The target was a DUF2004 domain-containing protein from Gammaproteobacteria.

Target sequence: MDLNKKEKALMAIKASSGTGIGECGVDLFIQHHLEELNDSDWVKAIGFKKPTNNQVLESLVFKSCWDEGLAYDFSLPHEITDYVVSVRFDESGGIEEISMEG

Starting antibody Fv, numbered sequentially along each chain: VH: QVQLVQSGAEVKKPGESLKISCKGSGYRANRLLLGWVRQKPGKGLEWVGIIIIFPLYIRYSPSFQGLVTFSADKSSSTAYLQWSSLQASDTAIYYCARLLSSYLYLAIYVWGQGTTVTVSS VL: QSVLTQPPSASGTPGQRVTISCSGGSSNIGSYGVNWYQQLPATAPKLLIYNNNKRPSGVSDRFSGSKSGTSASLAISGLQSVDEADYFCAAYDGSSRELLFGGGTKLTVL

In silico complex, binder last:
């Protein structure tokens, strides 16, 4: 795992939020979980209920690195969901893709 | 190696309904970000919109809002494009597209073979 | 209209280098990566270049892309008869929230 890539990946996820492209990734992840998780799930995950979009975004934590170090997955704390926001790097160290994955 | 297989050619009359399909397979099967592109005879490429099969997400190009409907079937990894009432101006090849998305760009990584729709009386 | 501008045609002889331009605006090419598609006669398009200058696996290094400001360029070096096709640029547009295509350039190899 490359810690520099892990930090770059999270920064890219946050930068995509509020953009039209973010609707296919992190904003979809946020909206899906705001619709599907109940108050007790949110308290378990982040410590309070009815979070704002930004509070959910800022709660994302690293889950795993896979695909020979090219993919970095982020999700909600405490295993509340199996969904992730995944960032994939190309061979030159640039970001190739950001996606919501289950 | 993602592959997209589209339903076969259609010959229709104005006013008829139609539903065409796009089934994805291959590696990254858990990524179902798809799009539709129209190409009228002898013309360029036109963006129709985005569909994610699960969780369901749909965004139409403003030019196609109200003219087409997207839907999906999660269990078969299939996306659909449909018309309630076809017009002659809908005559075109319709491509299914697998999208590669990042905060820096949106690209069509894989193209389906196309479904030719001919609407004539 | 929110359409990217390409020359309608281009030509070259075998072995030459040919460039195809693509012009847009600040909300599309100026903000987002440009992609290029090749459409051979009677076939589906295929991706040649993404994010300005990246080649997917299997695309010849004779194809290269670049971007400056709100304009992009596809270059084809060592031109071959099999390169005769339609070429389309594309970019996401943040204002309209859709993928924009250029009108296409028909490349003829003389």
């Amino acid at each position: 795992m490359d810690l520099n890539k892990k930090e770059k990946a999270l920064m890219a996820i946050k930068a995509s939020s509020g953009t039209g492209i973010g609707e296919c990734g992190v904003d979809l992840f946020i909206q899906h979980h705001l619709e599907e998780l109940n108050d007790s799930d949110w308290v378990k995950a982040i410590g309070f209920k009815k979070p704002t979009n930004n509070q959910v975004l800022e709660s994302l934590v690293f889950k795993s690195c896979w695909d020979e170090g090219l993919a970095y997955d982020f999700s909600l704390p405490h295993e509340i969901t199996d969904y992730v926001v995944s960032v994939r790097f190309d061979e030159s160290g640039g970001i190739e893709e950001i996606s919501m994955e289950g | 190696q993602v592959q997209l297989v589209q339903s076969g050619a259609e010959v229709k009359k104005p006013g008829e309904s139609l539903k065409i399909s796009c089934k994805g397979s291959g590696y990254r099967a858990n990524r179902l970000l798809l799009g539709w592109v129209r190409q009228k005879p002898g013309k360029g490429l036109e963006w129709v919109g985005i569909i994610i099969i699960f969780p369901l997400y749909i965004r139409y190009s403003p030019s196609f809002q109200g003219l087409v409907t997207f839907s999906a079937d999660k269990s078969s990894s299939t996306a659909y494009l449909q018309w309630s009432s076809l017009q002659a101006s809908d005559t075109a090849i319709y491509y299914c597209a697998r999208l590669l998305s990042s905060y820096l760009y949106l690209a069509i990584y894989v193209w389906g073979q196309g479904t030719t729709v001919t609407v004539s009386s | 209209q929110s359409v990217l501008t390409q020359p309608p045609s281009a030509s070259g002889t075998p072995g030459q280098r040919v460039t195809i331009s693509c012009s847009g605006g600040s909300s599309n090419i100026g903000s987002y990566g440009v992609n290029w598609y090749q459409q051979l006669p009677a076939t589906a398009p295929k991706l040649l270049i993404y994010n300005n200058n990246k080649r997917p696996s299997g695309v010849s290094d004779r194809f290269s892309g670049s971007k400056s400001g709100t304009s992009a360029s596809l270059a084809i070096s060592g031109l071959q008869s099999v390169d005769e096709a339609d070429y389309f640029c594309a970019a996401y547009d943040g204002s309209s929230r859709e993928l924009l295509f250029g009108g296409g350039t028909k490349l003829t190899v003389l």

All structures here were modeled, and all binding outcomes are predictions rather than measurements.

## Variant 1

Heavy-chain S101Y with light-chain K54R was predicted to be strongly deleterious. In the parent, S101 in CDR-H3 made a backbone-to-backbone hydrogen bond with target strand residue I98, while K54 in CDR-L2 formed a salt bridge with target D90 and a hydrogen bond with target S92. The variant could not be placed reliably. Tyrosine may have crowded the backbone pairing, but either mutation could have been responsible.

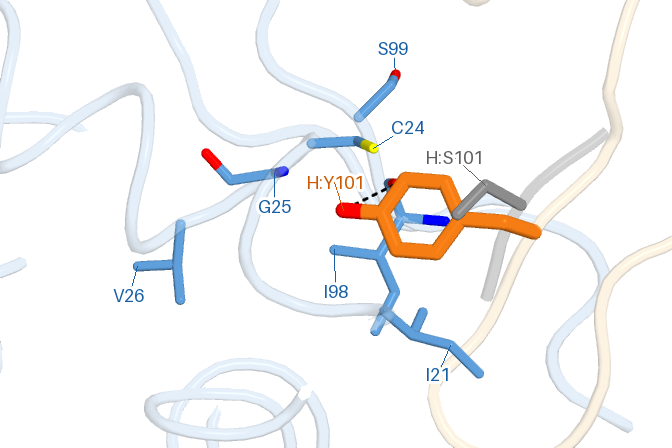
Heavy-chain S101Y, with the old side chain gray, the new one orange, and target residues including I21, C24 and I98 blue. Here and below, any dashes link polar atoms that lie close in one sampled model; the discussion ignores those that don't recur across predictions.

## Variant 2

Heavy-chain Y103W was computed to be highly unfavorable. This CDR-H3 tyrosine had rested against target helix residues A12, A15 and S16 and strand residue I98. With tryptophan, no dependable binding mode emerged, suggesting that the site fitted a single ring better than a fused pair.

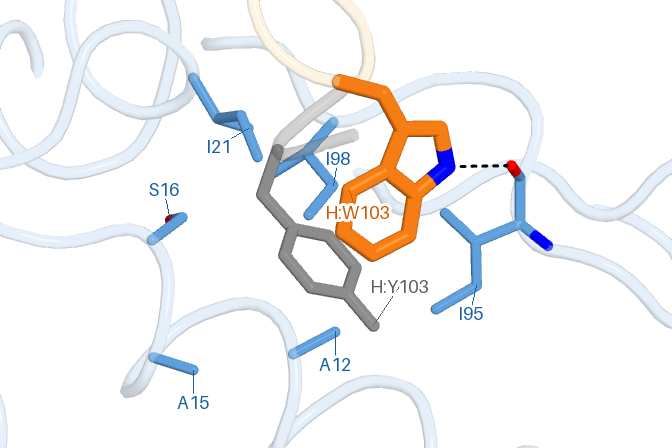
Heavy-chain Y103W with target A12, A15, S16 and I98.

## Variant 3

Heavy-chain R28K, in CDR-H1, was predicted to be neutral. Arginine had no consistent target contact, and lysine only grazed target G102, so keeping the positive charge at this peripheral position apparently changed little. The parent was retained.

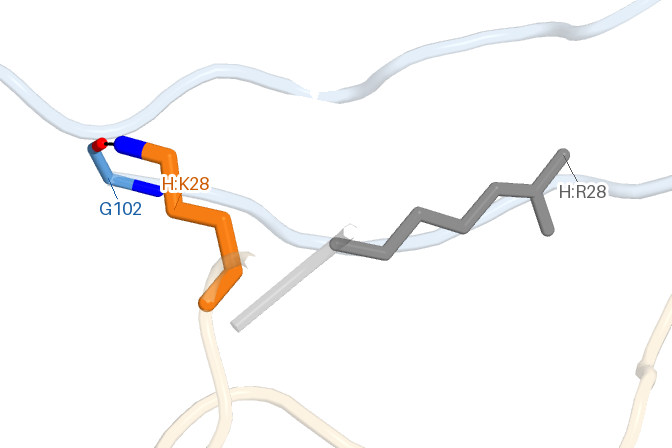
Heavy-chain R28K near target G102, with the old binder laid onto the new pose.

## Variant 4

Combining heavy-chain R31K and light-chain Y92M was predicted to be very harmful. R31 in CDR-H1 had only brushed target E101, whereas Y92 in CDR-L3 lay against target loop residues G20 and I21. The variant's position on the target was uncertain. Losing the flat ring was a plausible cause, though it was not tested alone.

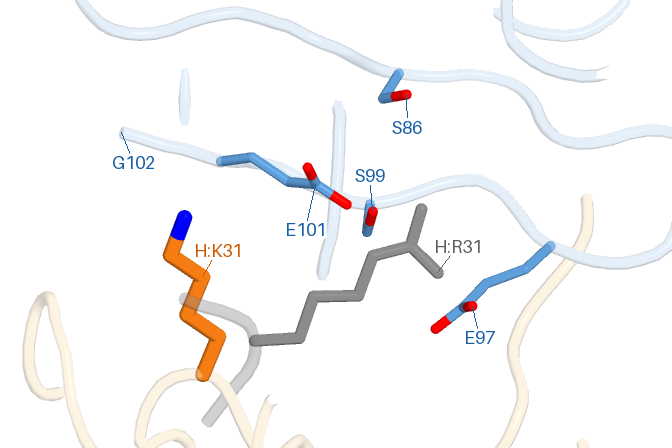
Heavy-chain R31K with target S99, E101 and G102.

## Variant 5

Heavy-chain R28G with L100P was computed to be strongly unfavorable. R28 had no stable contact, but L100 in CDR-H3 leaned on target E97. No reliable complex resulted. Proline restricts the backbone and may have disturbed the pairing made by neighboring S101, although glycine could also have loosened CDR-H1.

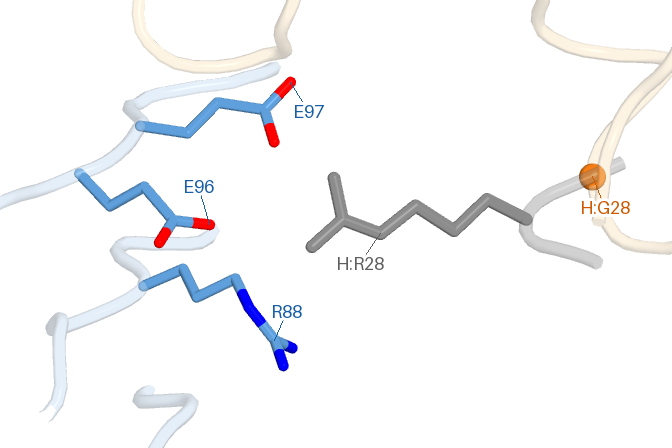
Heavy-chain R28G with target R88, E96 and E97, the variant laid onto the earlier design's pose.

## Variant 6

Together, heavy-chain R31Y and L99Q were predicted to be severely deleterious. R31 and the CDR-H3 residue L99 had made only glancing contact with target E101 and E97, respectively. Such slight contacts did not explain why the variant lacked a convincing pose.

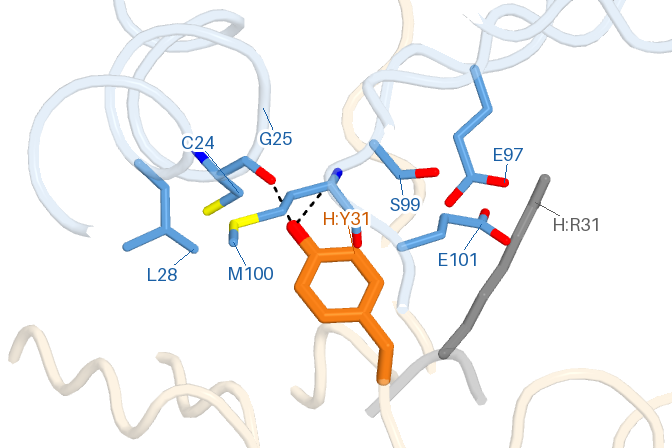
Heavy-chain R31Y with target E97, S99, M100 and E101.

## Variant 7

Heavy-chain L99V was predicted to be beneficial, and this variant became the parent. Leucine had skimmed target E97, valine made no lasting contact, and heavy-chain P55 lost its packing against target Y83. The contacts did not account for the gain; perhaps the smaller, beta-branched side chain supported the shape of CDR-H3.

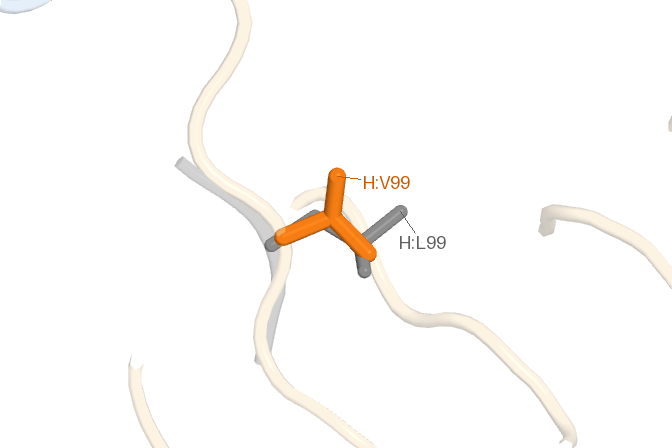
Heavy-chain L99V, with no target residue close enough to draw.

## Variant 8

Heavy-chain S101Y with light-chain Y92N was computed to be very unfavorable. The parent used these positions to pair with the backbone of target I98 and to cover target G20 and I21; the variant had no trustworthy placement. Both positions had now appeared in two poor variants, but neither had been changed alone.

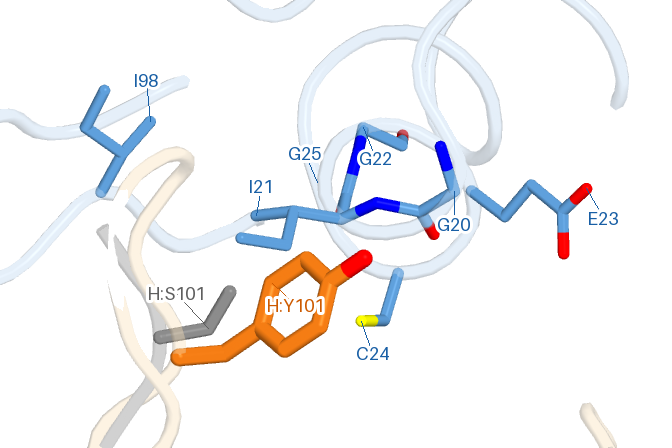
Heavy-chain S101Y with target I21, C24 and I98, the variant laid onto the earlier design's pose.

## Variant 9

Heavy-chain R28K with S102Y was predicted to be highly harmful. In this parent, R28 packed against target E101 and formed a salt bridge with it, while S102 in CDR-H3 lightly touched target I21, I95, E96 and I98. The variant's pose was unresolved. Since R28K had been harmless earlier, the bulky tyrosine was the likelier cause.

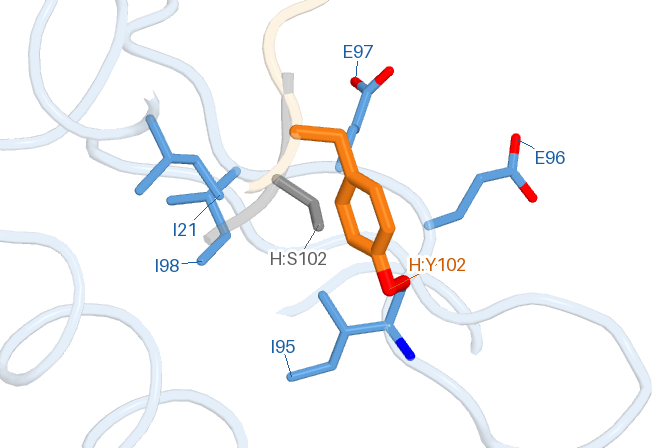
Heavy-chain S102Y with target I21, I95, E96 and I98.

## Variant 10

Pairing heavy-chain P55S with S102T was predicted to be strongly deleterious. P55 in CDR-H2 had nestled against target L28 and M100, and S102 sat close to the target strand. No dependable complex was found. Serine gave up proline's rigidity and nonpolar surface, while threonine added a methyl group, and either might have spoiled the fit.

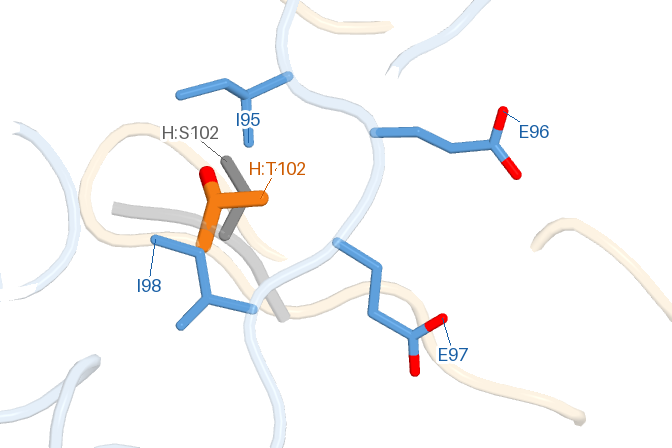
Heavy-chain S102T with target I95, E96, E97 and I98.

## Variant 11

Heavy-chain I52V with S101T was computed to be favorable, and both were carried forward. In CDR-H2, residue 52 shifted its packing from target C24 to L28. T101 kept the backbone pairing with target I98, added another hydrogen bond to that backbone, and packed against target I21. Heavy-chain F54 also gained contact with target Y83. Threonine's compact mix of hydroxyl and methyl groups plausibly suited the site, but valine may have contributed too.

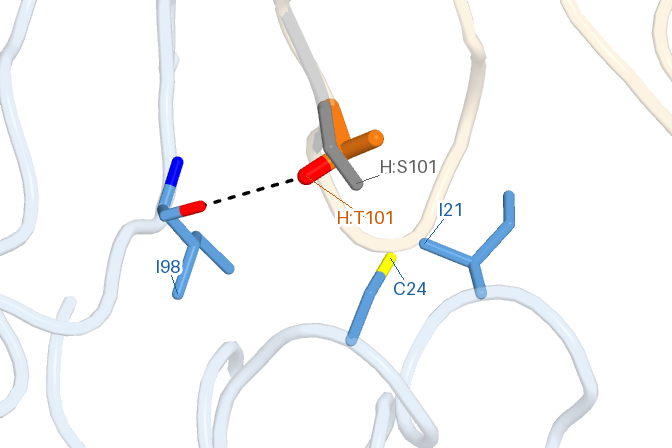
Heavy-chain S101T with target I21, C24 and I98.

## Variant 12

On its own, heavy-chain S102F was predicted to be very harmful. Serine had just reached target I21, I95 and I98, and phenylalanine left the complex poorly defined. Despite the hydrophobic neighbors, there was apparently too little room for a ring.

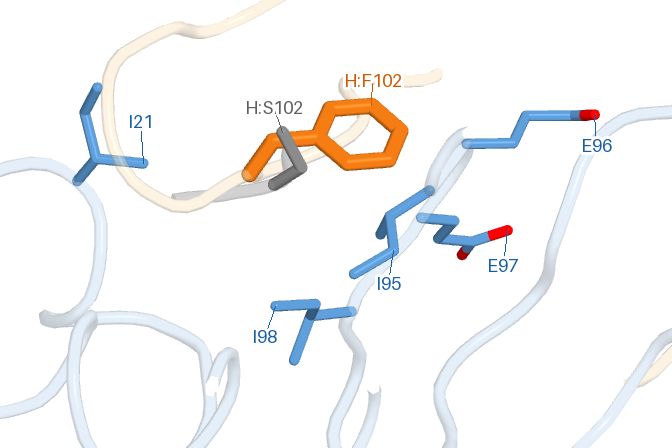
Heavy-chain S102F with target I21, I95 and I98.

## Variant 13

Heavy-chain L56I was predicted to be harmless but no improvement, so the parent stayed. Neither side chain at this CDR-H2 position engaged the target consistently, which probably explained the tolerance. Neighboring P55 regained contact with target Y83 without evident benefit.

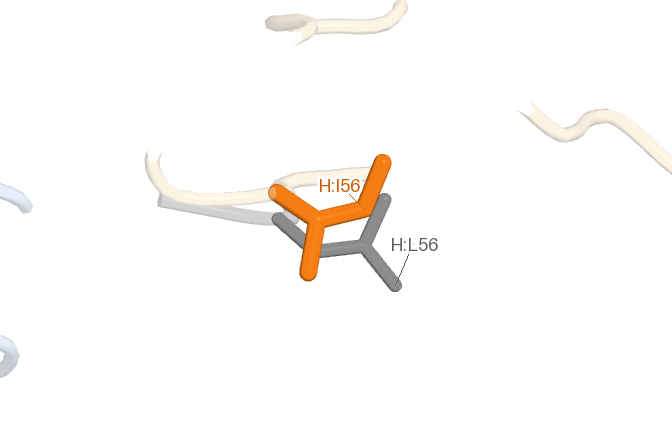
Heavy-chain L56I, with no target residue near enough to show.

## Variant 14

Heavy-chain R28K, on the updated parent, was predicted to be neutral and was not kept. Arginine had only grazed target E101 in this comparison, whereas lysine formed a salt bridge with it. Heavy-chain P55 also picked up target Y83. A peripheral salt bridge may add little because water competes for both charges.

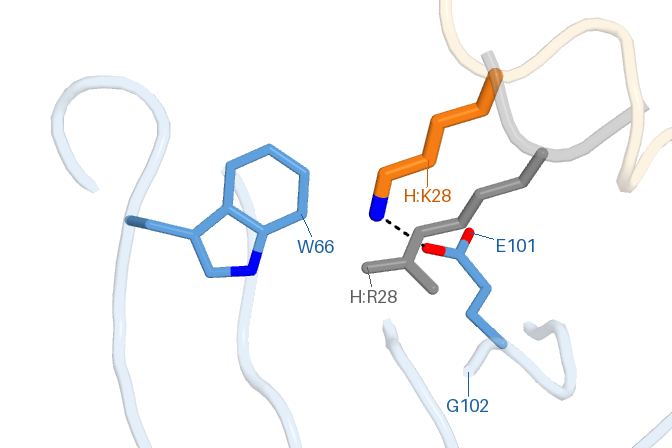
Heavy-chain R28K with target W66, E101 and G102.

## Variant 15

Heavy-chain L104E with Y105F, both in CDR-H3, was predicted to be helpful and gave the next parent. Residue 104 had no persistent contact before or after. Y105 had hydrogen-bonded to the backbone of target E96, and F105 packed against that residue instead. The hydroxyl thus seemed dispensable, although the gain could have come from either mutation.

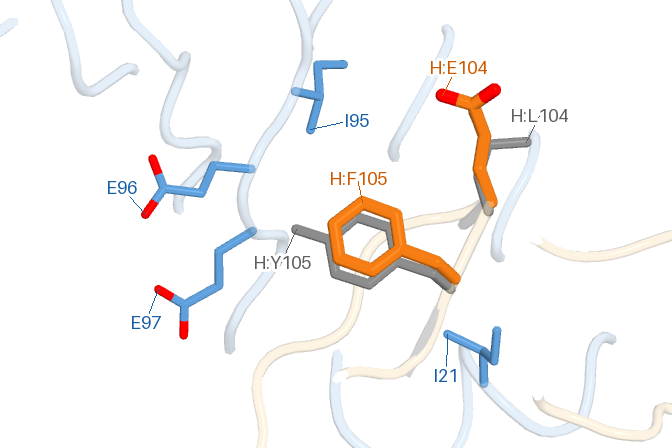
Heavy-chain Y105F and L104E with target I21, I95, E96 and E97.

## Variant 16

Heavy-chain P55G with S102Y was computed to be highly unfavorable. Glycine lost proline's packing against target L28, H32 and M100, though heavy-chain I53 and L56 took up those contacts. Y102 pressed against target I21, I95, E97 and I98, which serine had only brushed. Meanwhile, heavy-chain R28, I50 and Y103 lost packing with target E101, C24 and I98, respectively. The ring may have gained its contacts by displacing others, but its effect could not be separated from glycine's.

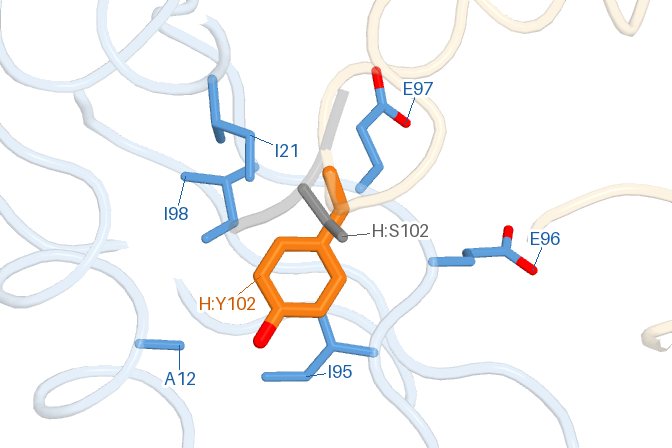
Heavy-chain S102Y with target I21, I95, E97 and I98.

## Variant 17

Heavy-chain L100I with L106Q was predicted to be beneficial, and both CDR-H3 mutations were kept. Residue 100 still packed against target E97, and residue 106 still skimmed target I21. Elsewhere, heavy-chain R28 lost packing with target W66 but hydrogen-bonded to target S99, heavy-chain V52 reached target C24, and light-chain Y92 hydrogen-bonded to the backbone of target G20. The benefit may have been indirect, and neither mutation could be credited alone.

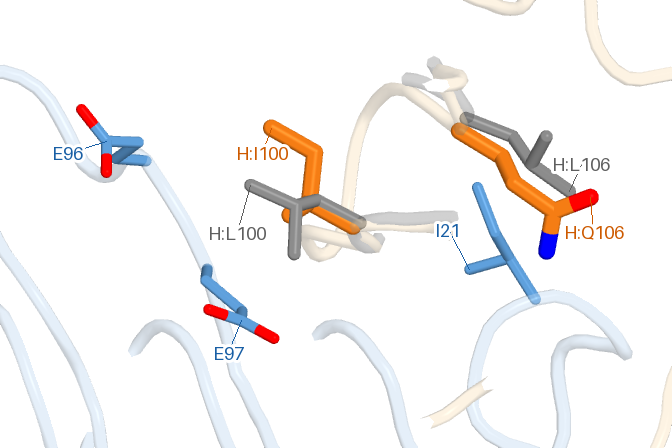
Heavy-chain L100I and L106Q with target I21, E96 and E97.

## What the predictions favored

Variant 17 was the best design, with a confidently modeled interface and a predicted outcome far better than the starting Fv's. It carried heavy-chain I52V, L99V, L100I, S101T, L104E, Y105F and L106Q.

Final sequence: VH: QVQLVQSGAEVKKPGESLKISCKGSGYRANRLLLGWVRQKPGKGLEWVGIIVIFPLYIRYSPSFQGLVTFSADKSSSTAYLQWSSLQASDTAIYYCARVITSYEFQAIYVWGQGTTVTVSS VL: QSVLTQPPSASGTPGQRVTISCSGGSSNIGSYGVNWYQQLPATAPKLLIYNNNKRPSGVSDRFSGSKSGTSASLAISGLQSVDEADYFCAAYDGSSRELLFGGGTKLTVL

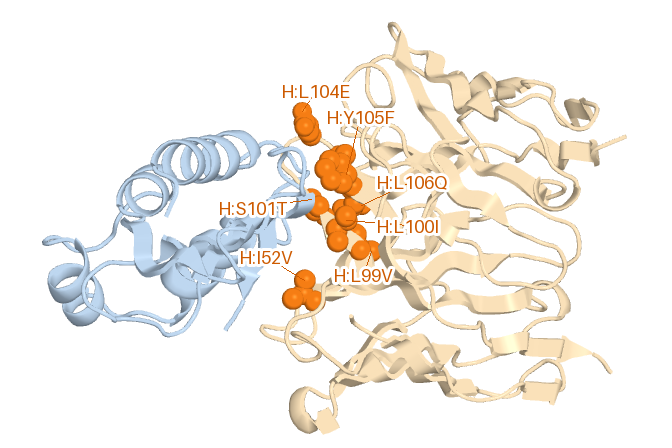
The final complex, with the target pale blue, the binder pale orange, and side chains that differ from the start as orange spheres.

The predictions favored a closely fitted CDR-H3 along target E96 to I98. In the heavy chain, that meant valine at 99, an aliphatic residue at 100, a small hydroxyl-bearing residue with its backbone paired at 101, serine at 102, tyrosine at 103 against the target helix, and an aromatic ring at 105.

Nonpolar heavy-chain L33, I50, V52, F54 and P55 covered the patch formed by target C24, L28, H32, Y83 and M100, while light-chain Y32 and Y92 covered the target loop at G20 and I21. Target E23 met heavy-chain Y57 and R59 and light-chain R97, and target D90 paired with light-chain K54. Most of these binder residues were never varied, so their importance was inferred from contacts.

The clearest changes to avoid were phenylalanine at heavy-chain 102 and tryptophan at 103; every replacement of S102 fared badly. Heavy-chain S101Y, L100P and replacements of heavy-chain R31, heavy-chain P55 or light-chain Y92 also warranted caution, though they were tested only in pairs. Overall, the predictions favored modest reshaping of the contact loops over added bulk.